Engineer: The target is a YhcG N-terminal domain-containing protein from bacteria: MSDKPVSLLIPPEGYADWLGDLKTRIHAAQQRATLAVNRELVLLYWQIGRDILARQAEQGWGAKVIDRLAQDLRRAFPDMKGFSRANLMYMRAFAECFRQPKMRPV

The starting binder is a nanobody: QVQLQESGGGLVQAGGSLRLSCAASGTTFSDYVMGWYRQAPGKERELVAGIMPNGIAFYADSVKSRFTISRDNAKNTVYLQMNSLKPEDTAVYYCAAKHKELLGKLYWGQGTQVTVSS

Where do they meet?

Analyst: Mainly on the target's helices. Numbering sequentially along each chain, the binder's CDR2 covers a hydrophobic patch including target V42, Y45, F94 and F98. CDR3 lies along target M89 to C97 and forms salt bridges with target R85 and E96. All structures and outcomes here are computed, not measured.

Engineer: Call the best design so far the template. Does L106D improve its affinity?

Analyst: No, predicted affinity drops. Binder L106 only grazes target C97, and the variant has no reliable pose, so the cause is uncertain. A charge may be unwelcome beside this nonpolar surface.

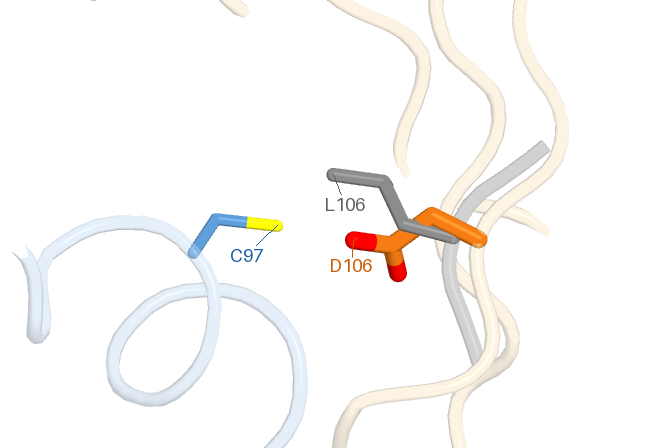
L106D overlaid on the earlier pose near target C97, with the old side chain gray, the new one orange and target residues blue. Only one of the repeated predictions is pictured each time, with dashes for its possible hydrogen bonds; some don't hold up in repeat predictions, and the text doesn't count them.

Engineer: How does G104Y affect recognition?

Analyst: Predicted recognition is essentially the same. The hydrogen bond to target E96 uses the binder's backbone, which tyrosine also supplies. Binder E101 loses its backbone bond to target R92, at no evident cost.

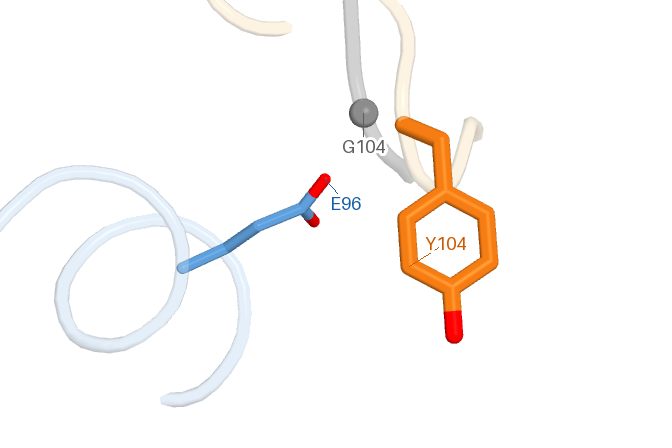
G104Y beside target E96.

Engineer: What would you expect from K98V?

Analyst: Weaker binding, likely. Binder K98 lies against target A93, E96 and C97 and forms a salt bridge with E96. Valine has neither the reach nor the charge, a plausible cause, though the variant's pose is too uncertain to confirm it.

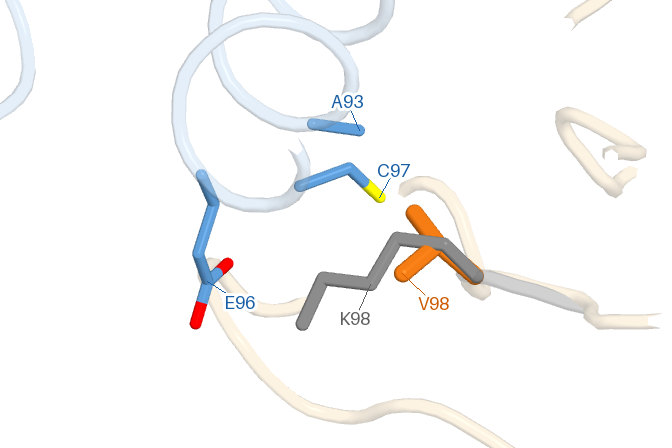
K98V overlaid on the earlier pose, with target A93, E96 and C97.

Engineer: Does S30D raise affinity?

Analyst: No, computed affinity is steady. Serine and aspartate at this CDR1 position both hydrogen-bond to target Y90 through the backbone, so the side chain seems to matter little.

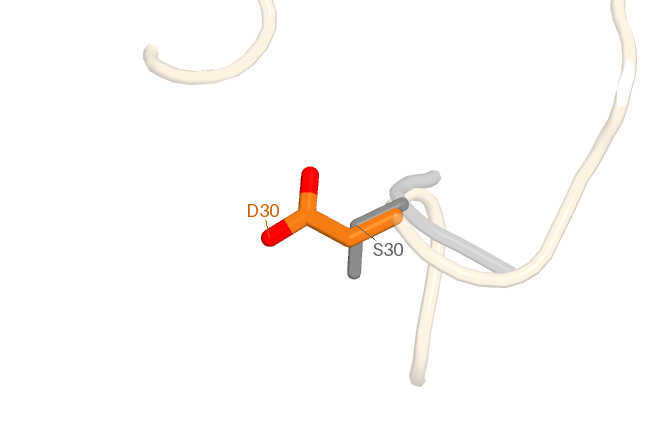
S30D, with no target residue close enough to be drawn.

Engineer: What does L102G do to recognition?

Analyst: Recognition is predicted to suffer. Binder L102 merely brushes target R92 and E96, so contacts explain little, and the variant has no dependable pose. Glycine may leave CDR3 too flexible.

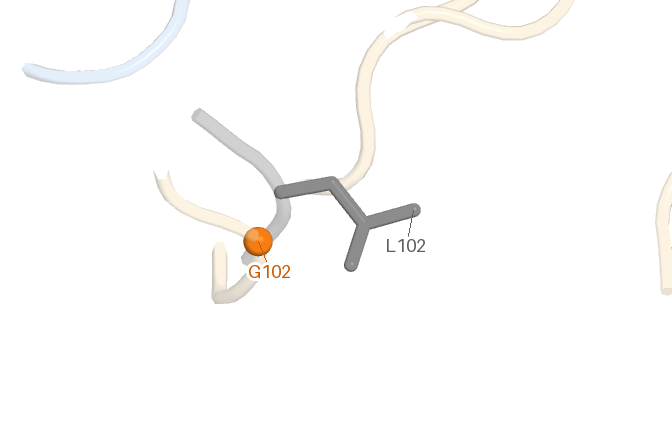
L102G, with no target residue near enough to appear.

Engineer: And if G104R is applied?

Analyst: Expect roughly unchanged binding. Arginine could in principle pair with target E96, but the model shows only the backbone bond that glycine already makes.

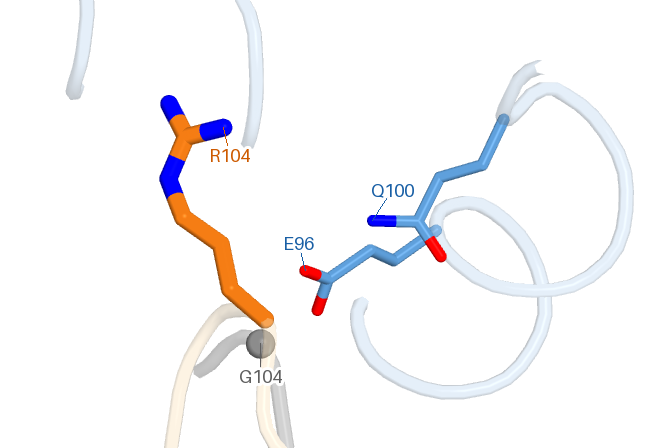
G104R with target E96 and Q100.

Engineer: Is affinity any higher with F58K?

Analyst: Yes, predicted affinity improves, and this variant becomes the template. In CDR2, phenylalanine rests on target V42, F94 and F98; lysine keeps those and adds target W46. Its long, flexible hydrocarbon stem may fit the patch better than a rigid ring. Elsewhere, binder V33 gains contact with target F94, binder L47 with target C97, and binder I56 with target V42.

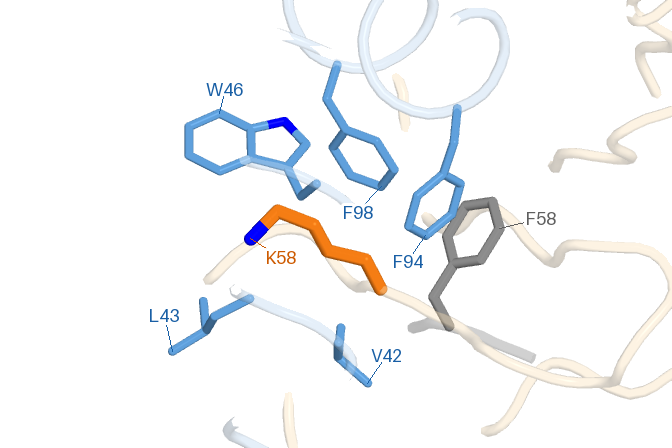
F58K among target V42, L43, W46, F94 and F98.

Engineer: How do I56L, A57G and E101D together affect recognition?

Analyst: Modelled recognition improves, and all three carry forward. Binder I56 touches target V42 and Y45, while leucine also reaches N38 and L41. Binder position 57 stays marginal to the interface. The shorter D101 gives up the salt bridge with target R85, and binder L106 loses a contact with target M103. Broader packing at 56 could explain the gain, but this variant cannot separate the edits.

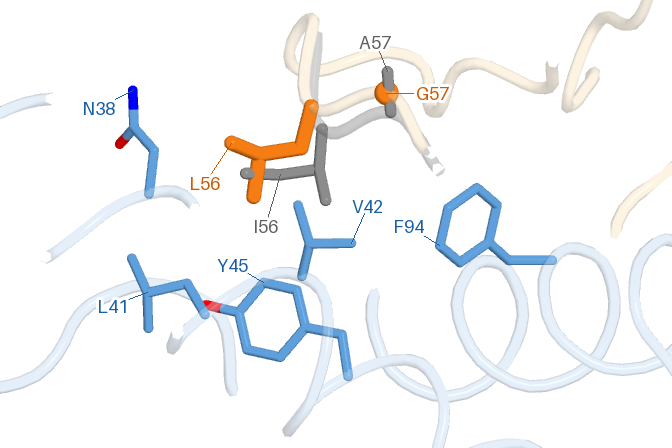
I56L and A57G with target N38, L41, V42, Y45 and F94.

Engineer: What should I expect of Y59P?

Analyst: Stronger binding, probably, so it joins the template. Either residue only skims target F98, and the gains lie in the binder's framework. Its Y37 now packs against target M103, while its R45 and L47 form backbone-to-backbone hydrogen bonds with target M103 and P101, respectively. Binder M52 loses contact with target Y90. Proline restricts the backbone and may act indirectly, helping the framework meet this target loop.

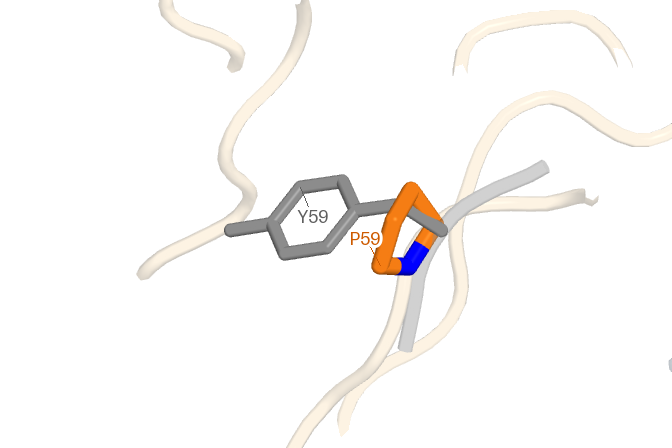
Y59P, with no target residue close enough to be drawn.

Engineer: Do L56F, K100Y and D101E together improve affinity?

Analyst: No, computed affinity drops. Binder F56 touches the same residues as leucine. Binder Y100 keeps lysine's packing against target A86, M89 and Y90 but loses the backbone bond to R92, and binder E101 does not regain the salt bridge with target R85. The lost bond or the bulky rings may matter, but no single edit can be blamed.

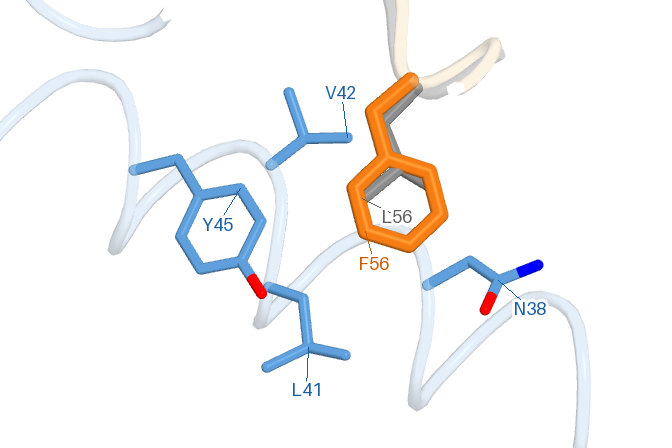
L56F with target N38, L41, V42 and Y45.

Engineer: How does G104R affect recognition on the current template?

Analyst: It looks essentially the same in the prediction. The backbone bond to target E96 persists, while binder L56 slips off target L41. Again, the extra charge brings no apparent benefit.

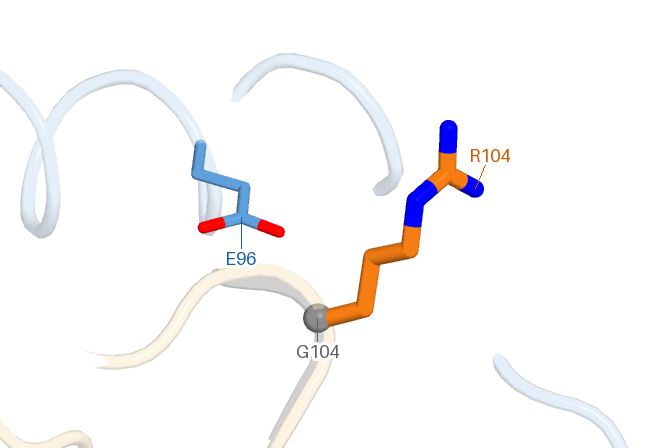
G104R beside target E96.

Engineer: What would happen with K100G?

Analyst: Expect binding to stay about level. Glycine gives up the packing against target A86, M89 and Y90 but keeps the backbone bond to R92. Binder D31 gains a hydrogen bond to target Y90 as binder S30 loses its own. The lysine side chain appears dispensable despite its contacts.

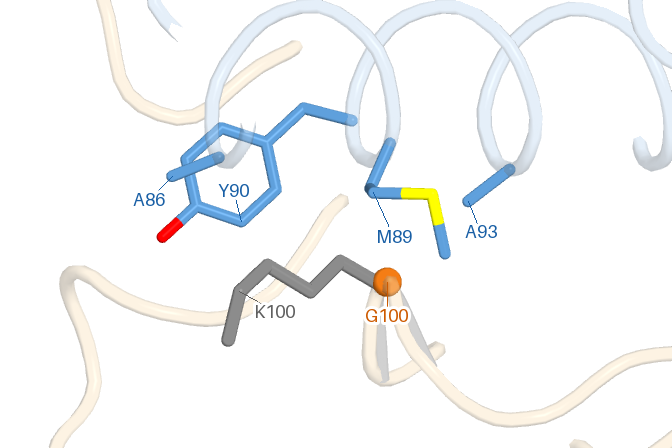
K100G with target A86, M89, Y90 and A93.

Engineer: Does K98G help affinity?

Analyst: No, predicted affinity falls sharply. The salt bridge with target E96 disappears, along with the packing against A93, E96 and C97. Binder G104 also loses its bond to target E96, and binder K58 its contact with target F94. Together with the valine result, this suggests that binder K98 anchors the wider interface.

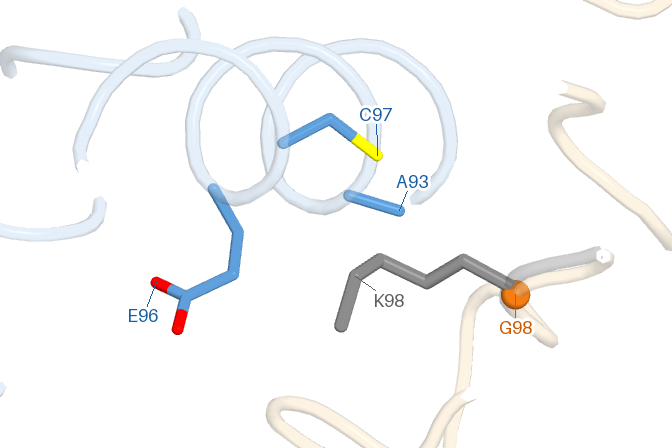
K98G with target A93, E96 and C97.

Engineer: What is the effect of L56S on recognition?

Analyst: Modelled recognition suffers. Leucine spans target N38, L41, V42 and Y45, whereas serine reaches only Y45. Binder M52 regains target Y90, but a small polar residue at 56 probably leaves too much hydrophobic surface uncovered.

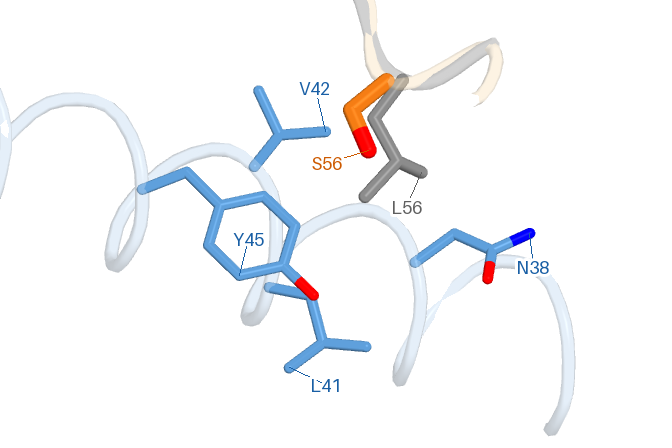
L56S with target N38, L41, V42 and Y45.

Engineer: What would you expect from N54D, K58R and K105R combined?

Analyst: Much weaker binding, likely. Binder R58 keeps target V42 and F98 but loses W46 and F94. Binder position 54 still only grazes target Y45, and 105 makes no lasting contact either way. Binder Y37 also parts from target M103, and binder L56 from target L41. Arginine's broad charged head may fit the patch poorly, although the other edits could contribute.

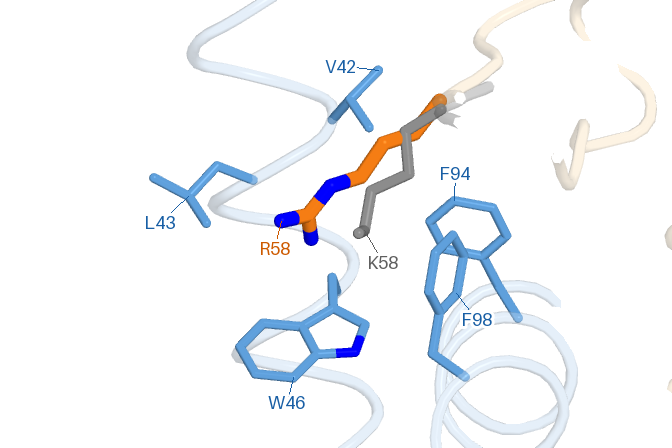
K58R among target V42, L43, W46, F94 and F98.

Engineer: Does L56I improve affinity?

Analyst: No, affinity is predicted to drop. Isoleucine holds target L41, V42 and Y45 but misses N38, while binder M52 again picks up target Y90. The two side chains are isomers, so shape seems to matter: leucine branches farther from the backbone, which may suit this helix better.

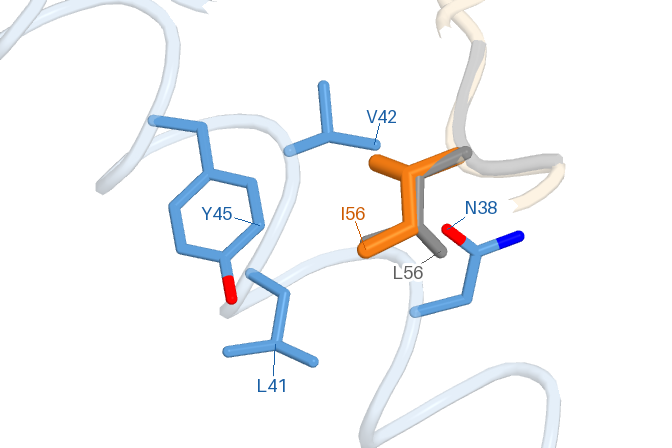
L56I with target N38, L41, V42 and Y45.

Engineer: Which design is best overall?

Analyst: The one carrying I56L, A57G, F58K, Y59P and E101D: QVQLQESGGGLVQAGGSLRLSCAASGTTFSDYVMGWYRQAPGKERELVAGIMPNGLGKPADSVKSRFTISRDNAKNTVYLQMNSLKPEDTAVYYCAAKHKDLLGKLYWGQGTQVTVSS

Its predicted binding is far better than the starting design's, with moderate confidence in the modelled interface.

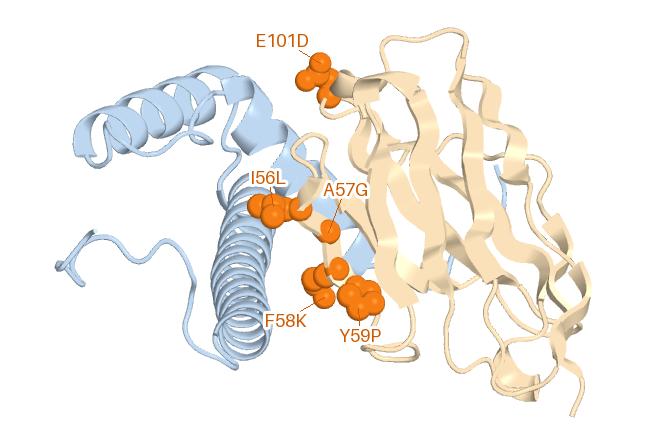
The final complex, with the target pale blue, the binder pale orange and side chains that differ from the start as orange spheres.

Engineer: So what does this target want from a binder?

Analyst: The predictions favor lysine at binder 98, long and charged enough to pair with target E96. In CDR2, they favor leucine at 56 across target N38, L41, V42 and Y45, and lysine at 58 against target V42, W46, F94 and F98. Proline at binder 59 is favored too, apparently by helping the framework engage the target loop at P101 and M103.

Binder positions 30, 100 and 104 make backbone bonds and tolerate the single edits tried, without gaining from them. The predictions argue against valine or glycine at binder 98, serine or isoleucine at 56, glycine at 102 and aspartate at 106. Arginine at 58 is suspect, but appears only alongside other edits.